User: The target is histone protein Lsr2 from Serinibacter arcticus.

Target sequence: MKVDDLDPSIDVDVRTVTFAYEGTEYEIDLGRSNREALAEILADYVDAGRPTRGPAATTRRARARAEAAEIRAWAAAHGIELSDRGRLPARVRARYESERAH

Starting nanobody, numbered sequentially: QVQLVESGGGLVQAGGSLRLSCAASERKFNFGDMGWFRQAPGKEREFVAAISRESGRTDYADSVKGRFTISRDNNKNTISLQMNSLKPEDTAVYYCAARLIQVADLRTGPWDHWGQGTQVTVSS

Predicted complex (target, then binder):
């Protein structure tokens, strides 16, 4: 069904992978060897880069949410009224960080 | 550091045979396409033969079809070139070449890795 887009004679274990460059997203169908070759070509860039989508990005965002929840709990304990949504006010975050140090 | 090492070159009479070999050194990853090129004195380097890793597809220059056979041992990451019915015009330095990807057109580059070359001389 699928063939490798670089070598259409390859039709076994072909999977669609995605990549992006300079704001354009691409899909490409590659057999196992060409998937491994792409991974190797990209390895240093992936290692040094900061993920913006996928599981690693989800982990980064979950950490950010946990911190925001901690700040909201602290604010409630100190009688500071905040809305349930939107960004935390900068003055609230600054106060939280200042008072934790002591 | 040398990544590809050719062997098997030498002097042979016309009509004779030689077998060239090329091995990747201590590399951990496998090349996709591998092939042979040659360069005679005063001429540009030219394509001789190539072979893909997964399908074993081959391509040959017209001047060597039926006389030369490329083969590949993926377990050892090596290729060979069996050269039969050699002619004086086959005299050249033969280079092994490799790239990480596999592509449909085996004749065209770019090729990322090259050996140092081995001399083949065919006398009459």
């Amino acid at each position: 069904m699928k063939v490798d887009d670089l070598d259409p004679s390859i039709d076994v274990d072909v999977r669609t992978v995605t990549f992006a460059y300079e704001g354009t997203e691409y899909e490409i169908d590659l057999g196992r060897s060409n998937r491994e070759a792409l991974a190797e070509i990209l390895a240093d860039y992936v290692d040094a880069g900061r993920p913006t989508r996928g599981p690693a990005a989800t982990t980064r965002r979950a950490r950010a949410r946990a911190e925001a929840a901690e700040i909201r709990a602290w604010a409630a304990a100190h009688g500071i009224e905040l809305s349930d949504r939107g960004r935390l006010p900068a003055r609230v975050r600054a106060r939280y960080e200042s008072e934790r140090a002591h | 550091q040398v990544q590809l090492v050719e062997s098997g070159g030498g002097l042979v009479q016309a009509g004779g045979s030689l077998r060239l070999s090329c091995a990747a050194s201590e590399r951990k990853f496998n090349f996709g396409d591998m092939g042979w090129f040659r360069q005679a004195p005063g001429k540009e380097r030219e394509f001789v033969a190539a072979i893909s890793r997964e399908s074993g597809r081959t391509d040959y220059a017209d001047s060597v079809k039926g006389r030369f056979t490329i083969s590949r041992d993926n377990n050892k990451n090596t290729i060979s070139l069996q050269m039969n019915s050699l002619k004086p015009e086959d005299t050249a330095v033969y280079y092994c070449a490799a790239r990480l990807i596999q592509v449909a057109d085996l004749r065209t580059g770019p090729w990322d890795h090259w050996g140092q070359g081995t001399q083949v001389t065919v006398s009459s």

Reply: All structures and outcomes here are computed predictions, not laboratory measurements.

User: The first mutant changes the nanobody's phenylalanine 29 to valine and serine 52 to asparagine. Phe29, in CDR1, packs against the target's Glu40, while Ser52, in CDR2, grazes its Asp7. What happens?

Reply: Predicted binding is much weaker, and no reliable pose emerges. Valine may be too short to reach Glu40, or asparagine may crowd its surroundings. The starting design remains the current lead.

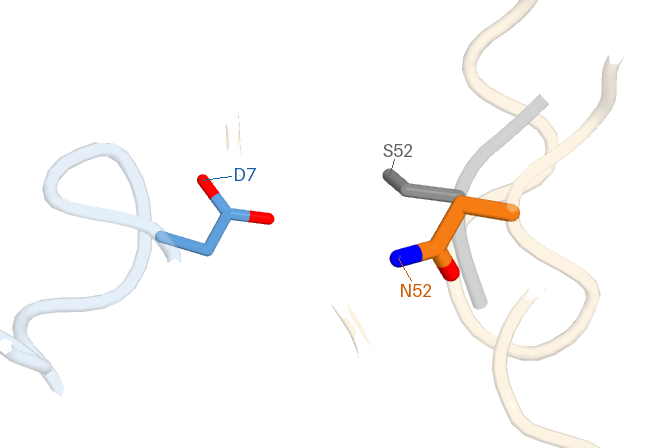
Serine 52 to asparagine near the target's Asp7, with the old side chain gray, the new one orange and target residues blue. Throughout, dashed lines are the polar contacts of just the one model drawn; only those that persist from model to model count as bonds in the text.

User: What about valine 103 to isoleucine with alanine 104 to glycine, both in CDR3? Val103 brushes the target's Leu6 and Asp7, and Ala104 forms a backbone-to-backbone hydrogen bond with Leu6.

Reply: Computed binding goes down sharply, leaving the placement uncertain. Glycine can make the same backbone bond, but its flexibility may loosen the loop. Isoleucine could also contribute.

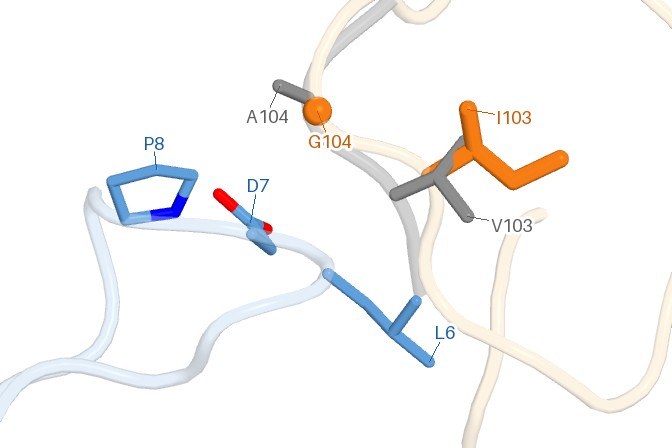
Valine 103 to isoleucine and alanine 104 to glycine, overlaid on the earlier pose by the target's Leu6, Asp7 and Pro8.

User: In CDR2, Arg53 lightly touches the target's Ser33, while Arg57 makes a salt bridge with its Asp7 and a hydrogen bond to its Ser9. Suppose we change arginine 53 to phenylalanine and arginine 57 to methionine?

Reply: That is a far poorer predicted binder, with no dependable pose. Both substitutions remove positive charge facing an acidic surface, and methionine cannot form the salt bridge, which is a plausible cause.

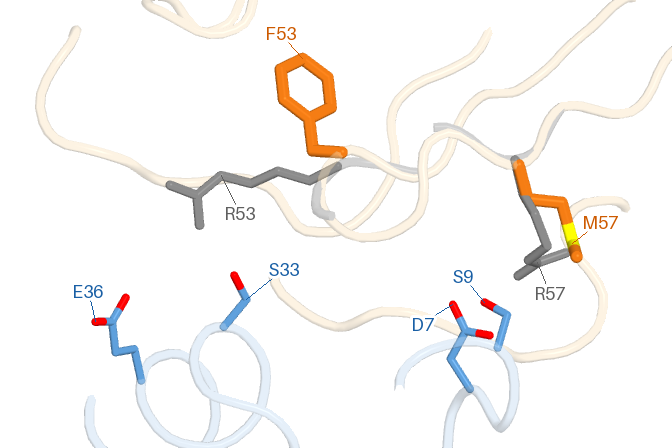
Arginine 53 to phenylalanine and arginine 57 to methionine, overlaid on the earlier pose near the target's Asp7, Ser9, Ser33 and Glu36.

User: And arginine 57 to lysine with alanine 104 to leucine? Those residues hold the target's Asp7 and Ser9, and the backbone of its Leu6, respectively.

Reply: The pair is predicted to diminish binding, and the model cannot settle on a pose. Lysine keeps the charge, so the likelier problem is leucine's bulk where the two backbones meet.

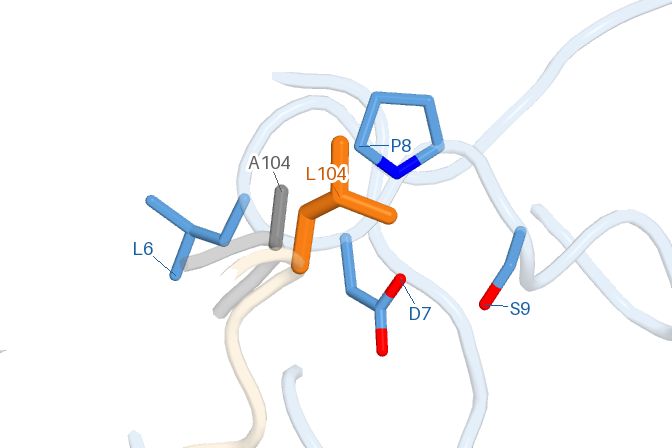
Alanine 104 to leucine beside the target's Leu6, Asp7, Pro8 and Ser9.

User: Next is arginine 53 to asparagine with valine 103 to leucine. Arg53 only skims the target's Ser33, and Val103 its Leu6 and Asp7.

Reply: Predicted binding is about the same, so the current lead stays. Asn53 still skims Ser33, while Leu103 packs against Leu6. Elsewhere, the nanobody's Arg27 gains a salt bridge with Glu40, its Phe29 packs on Glu36, and its Glu54 hydrogen-bonds to the Arg32 backbone. These contacts do not explain the flat result.

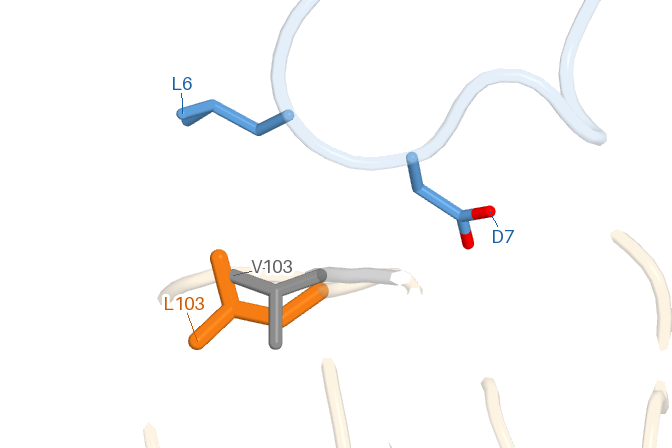
Valine 103 to leucine next to the target's Leu6 and Asp7.

User: How about phenylalanine 29 to tyrosine and isoleucine 101 to proline? Phe29 rests on the target's Glu40, and Ile101, in CDR3, lies at the edge of its Asn34, Ala37 and Ile41.

Reply: Computed binding drops steeply, and no trustworthy pose remains. Proline restricts the backbone and may distort CDR3, though tyrosine's added hydroxyl could also fit badly.

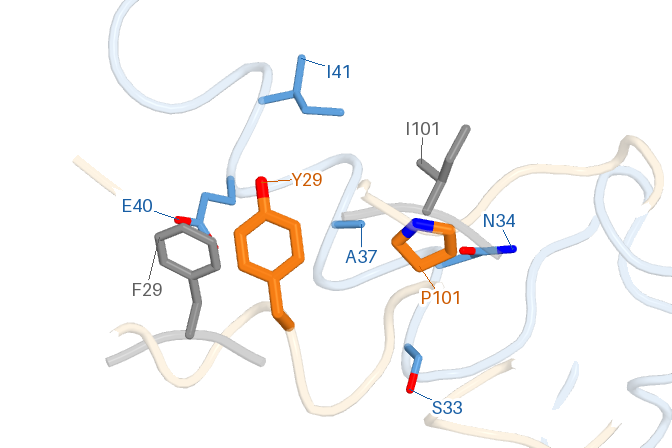
Phenylalanine 29 to tyrosine and isoleucine 101 to proline, overlaid on the earlier pose along the target's Ser33, Asn34, Ala37, Glu40 and Ile41.

User: The nanobody's Glu54 packs against the target's Ile10 and Ser33, while Arg57 binds its Asp7 and Ser9. What follows from glutamate 54 to histidine with arginine 57 to asparagine?

Reply: Predicted binding is far weaker, without a credible pose. Asparagine is short and neutral, so it cannot replace the salt bridge, and histidine's ring may fit poorly in glutamate's place.

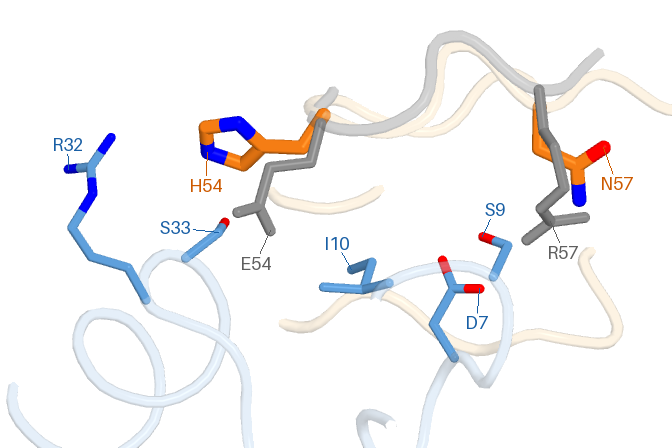
Glutamate 54 to histidine and arginine 57 to asparagine among the target's Asp7, Ser9, Ile10, Arg32 and Ser33.

User: At the same positions, with the same contacts at stake, what about glutamate 54 to phenylalanine and arginine 57 to leucine?

Reply: This too is a much poorer predicted binder with an unresolved pose. Hydrophobic side chains probably suit this largely polar patch badly. Every neutral replacement for Arg57 has accompanied a large loss, though always alongside another substitution.

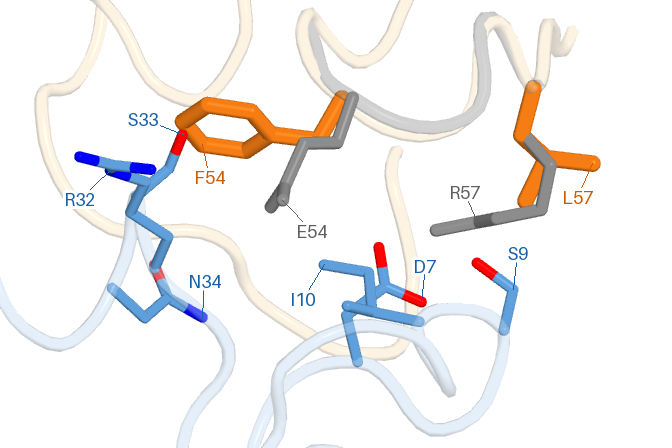
Glutamate 54 to phenylalanine and arginine 57 to leucine, overlaid on the earlier pose near the target's Asp7, Ser9, Ile10, Arg32, Ser33 and Asn34.

User: Now take valine 103 to arginine with arginine 107 to serine, both in CDR3. Val103 grazes the target's Leu6 and Asp7, and Arg107 has no consistent target contact.

Reply: The pair is predicted to boost binding and becomes the current lead. Arg103 still only grazes those residues, and Ser107 makes no steady contact. Elsewhere, the nanobody's Arg53 packs on Ser33 and forms a salt bridge with Glu36, and its Ile101 packs on Ile41, while its Ser55 loses a hydrogen bond to Ser9. Moving positive charge toward the target's aspartates may help, or the loop may sit differently, but neither substitution can be credited alone.

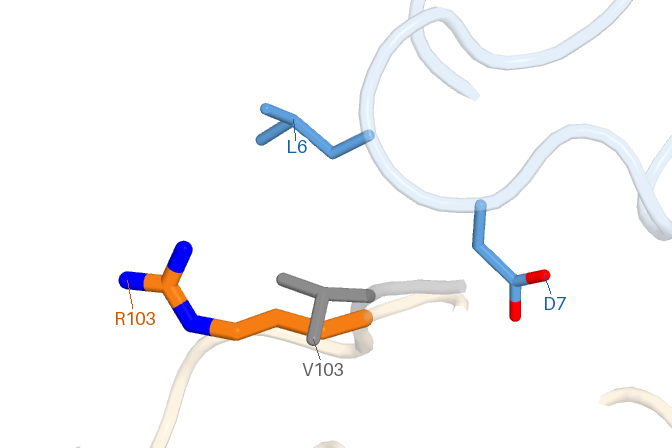
Valine 103 to arginine near the target's Leu6 and Asp7.

User: From that lead, what about glutamine 102 to threonine and arginine 103 to isoleucine? Gln102 packs against and hydrogen-bonds to the target's Asp7, with a backbone hydrogen bond to its Asn34. Arg103 brushes Leu6 and Asp7.

Reply: Computed binding goes down. Thr102 keeps those contacts and Ile103 stays peripheral, but the nanobody's Ile101 no longer packs on Ile41. Losing the charge may matter, or adjacent beta-branched residues may shift the loop.

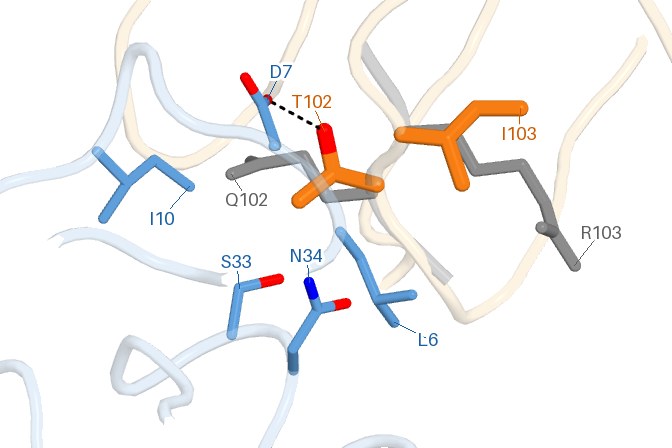
Glutamine 102 to threonine and arginine 103 to isoleucine with the target's Leu6, Asp7, Ile10, Ser33 and Asn34.

User: Another mutant combines serine 55 to histidine with arginine 57 to lysine. Ser55, in CDR2, now just touches the target's Ser9 and Ile10, while Arg57 still binds its Asp7 and Ser9.

Reply: Predicted binding is stronger, making this the current lead. His55 lightly contacts the target from Ser9 through Val12. Lys57 keeps the Asp7 salt bridge but drops the hydrogen bond to Ser9. Charge therefore seems the essential feature at 57, which points toward Leu104 as the problem in the earlier lysine mutant. Histidine's wider reach may help, but the contacts do not clearly explain the gain.

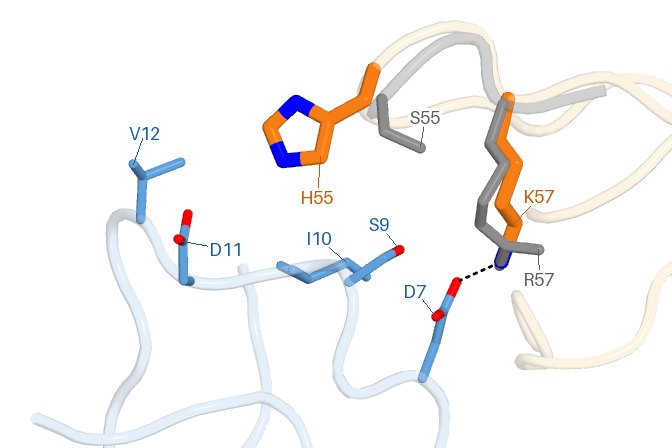
Serine 55 to histidine and arginine 57 to lysine by the target's Asp7, Ser9, Ile10, Asp11 and Val12.

User: What about glutamate 54 to aspartate with arginine 103 to valine? Glu54 packs on the target's Ile10 and Ser33 and hydrogen-bonds to the Ser33 backbone. Arg103 skims Leu6 and Asp7.

Reply: Computed binding falls a long way. Asp54 hydrogen-bonds to Ser33 but loses the packing, while Val103 remains marginal. The nanobody's His55 now packs on Ile10, but its Ile101 stops packing on Ile41, and its Gln102 loses both its bond and its packing with Asp7. Aspartate is probably too short. The Ile41 contact also vanished with isoleucine at 103, suggesting that this position influences how CDR3 sits.

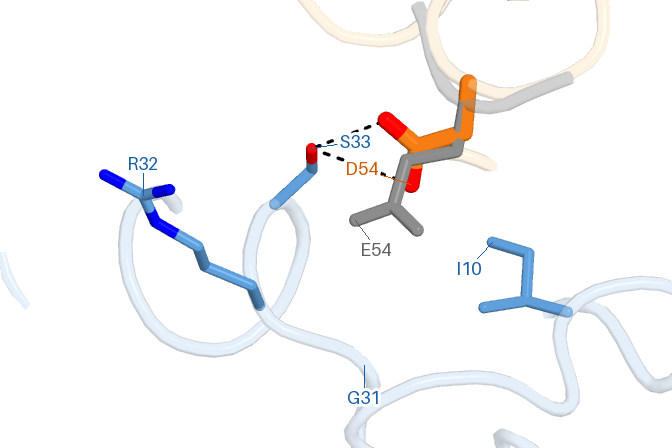
Glutamate 54 to aspartate beside the target's Ile10, Gly31, Arg32 and Ser33.

User: And asparagine 30 to glycine with arginine 103 to lysine? Asn30, in CDR1, grazes the target's Glu36, as Arg103 does its Leu6 and Asp7.

Reply: Predicted binding is essentially unchanged, and the current lead is kept. Gly30 has no steady contact, and Lys103 touches as lightly as arginine. The nanobody's Arg27 gains a salt bridge with Glu40, while its Phe29 shifts from Glu40 to Glu36. Either positive residue seems acceptable at 103.

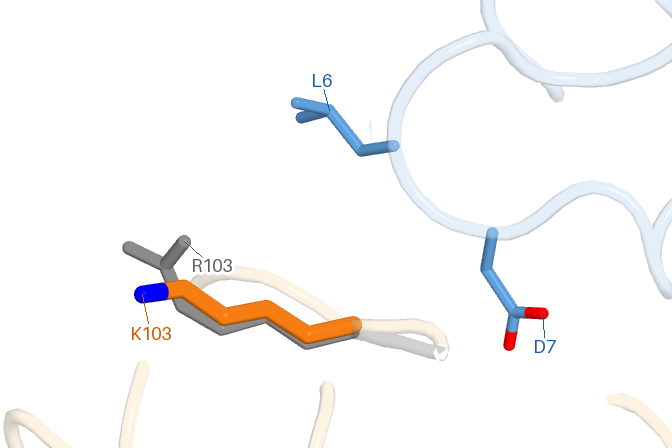
Arginine 103 to lysine alongside the target's Leu6 and Asp7.

User: Suppose we change glycine 32 to arginine in CDR1 and leucine 100 to phenylalanine in CDR3? Gly32 brushes the target's Ser33, and Leu100 its Asn34, Ala37, Glu40 and Ile41.

Reply: The mutant is predicted to diminish binding greatly, and its placement is unreliable. Both substitutions add bulk against the target's helix, where there may be too little room.

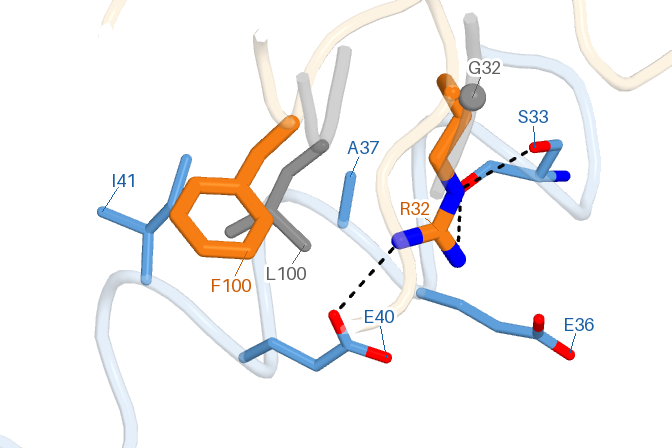
Glycine 32 to arginine and leucine 100 to phenylalanine facing the target's Ser33, Glu36, Ala37, Glu40 and Ile41.

User: How do phenylalanine 29 to leucine and histidine 55 to asparagine fare? Phe29 packs on the target's Glu40, and His55 lies loosely along its Ser9 through Val12.

Reply: They give a better predicted binder, which becomes the current lead. Leu29 keeps the Glu40 packing, and Asn55 hydrogen-bonds to Ser9, including its backbone, although the nanobody's Arg53 stops packing on Ser33. The small amide plausibly turns a loose contact into a well-aligned one, and leucine may contribute too.

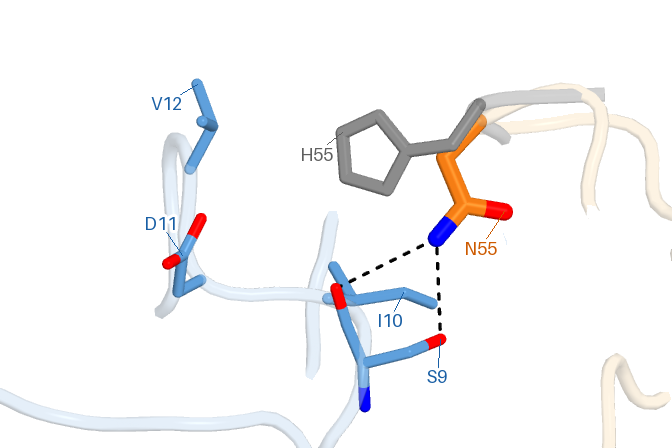
Histidine 55 to asparagine near the target's Ser9, Ile10, Asp11 and Val12.

User: What about asparagine 30 to serine with arginine 53 to lysine? Asn30 skims the target's Glu36, while Arg53 forms a salt bridge with it and a hydrogen bond to Ser33.

Reply: Computed binding holds about level, so the current lead stands. Ser30 makes no lasting contact. Lys53 preserves both interactions and also packs on Ser33, suggesting that lysine can do arginine's job here.

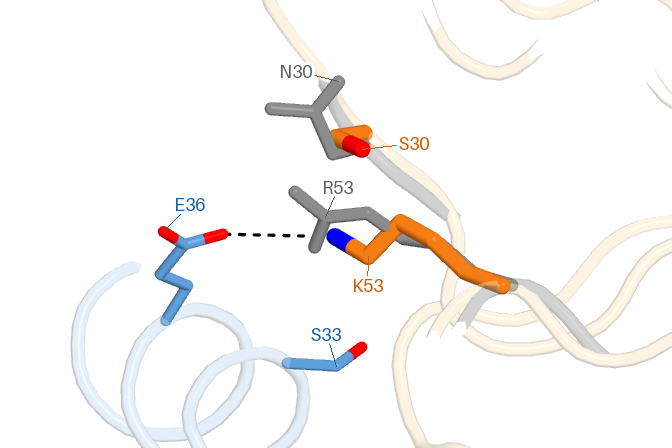
Asparagine 30 to serine and arginine 53 to lysine with the target's Ser33 and Glu36.

User: And asparagine 55 to histidine with leucine 100 to valine? Asn55 hydrogen-bonds to the target's Ser9, and Leu100 now packs on its Glu40.

Reply: Predicted binding is weaker. His55 keeps only the bond to the Ser9 backbone and packs on Ile10, while Val100 trades Glu40 for Ala37 and Ile41. The nanobody's Arg53 regains packing on Ser33, but its Ile101 loses packing on Leu6. Reduced hydrogen bonding or valine's shorter reach could be responsible.

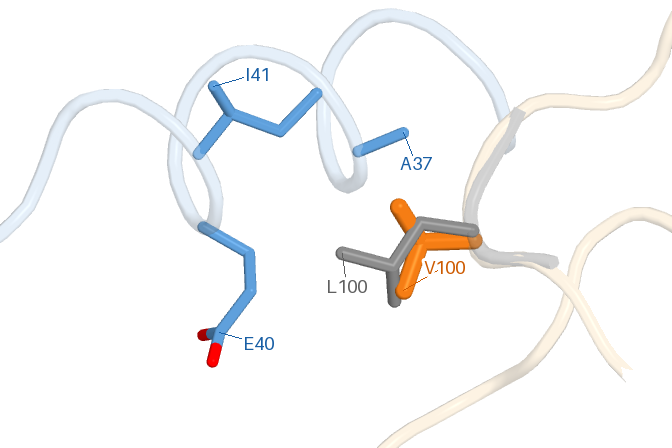
Leucine 100 to valine against the target's Ala37, Glu40 and Ile41.

User: Which design is best overall, and what does this target want?

Reply: The best carries phenylalanine 29 to leucine, serine 55 to asparagine, arginine 57 to lysine, valine 103 to arginine and arginine 107 to serine. Its predicted binding is far stronger than the starting design's, with moderate confidence in the modelled interface.

Final sequence: QVQLVESGGGLVQAGGSLRLSCAASERKLNFGDMGWFRQAPGKEREFVAAISRENGKTDYADSVKGRFTISRDNNKNTISLQMNSLKPEDTAVYYCAARLIQRADLSTGPWDHWGQGTQVTVSS

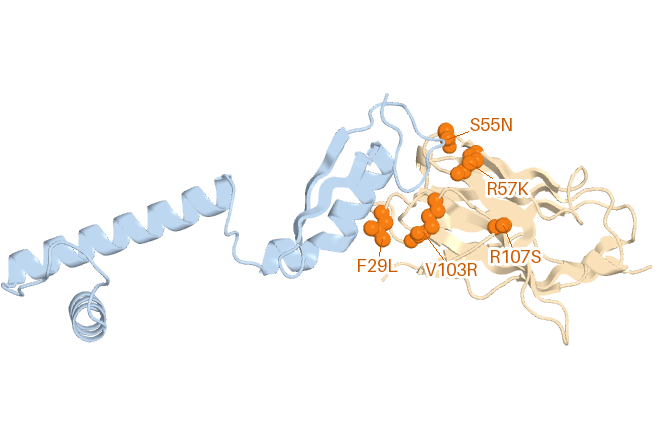
The whole final complex, with the target pale blue, the nanobody pale orange and side chains that differ from the start shown as orange spheres.

In CDR2, the predictions favor a positive residue at 57 for the target's Asp7, asparagine at 55 for its Ser9, and glutamate at 54 reaching its Ile10 and Ser33. Arginine or lysine at 53 pairs with the target's Glu36, though that position seems more forgiving.

They also favor aliphatic packing, with the nanobody's Leu29 and Leu100 against Glu40 and its Ile101 against Leu6 and Ile41. In CDR3, Gln102 engages the target's Asp7, Ile10 and Asn34, arginine or lysine suits 103, and a small Ala104 accommodates the backbone bond to Leu6.

The predictions disfavor neutral residues at 57, shorter or aromatic ones at 54, valine or tyrosine at 29, added bulk at 32, 100 or 104, proline at 101 and glycine at 104. Because every mutant pairs two substitutions, each of these preferences is an inference.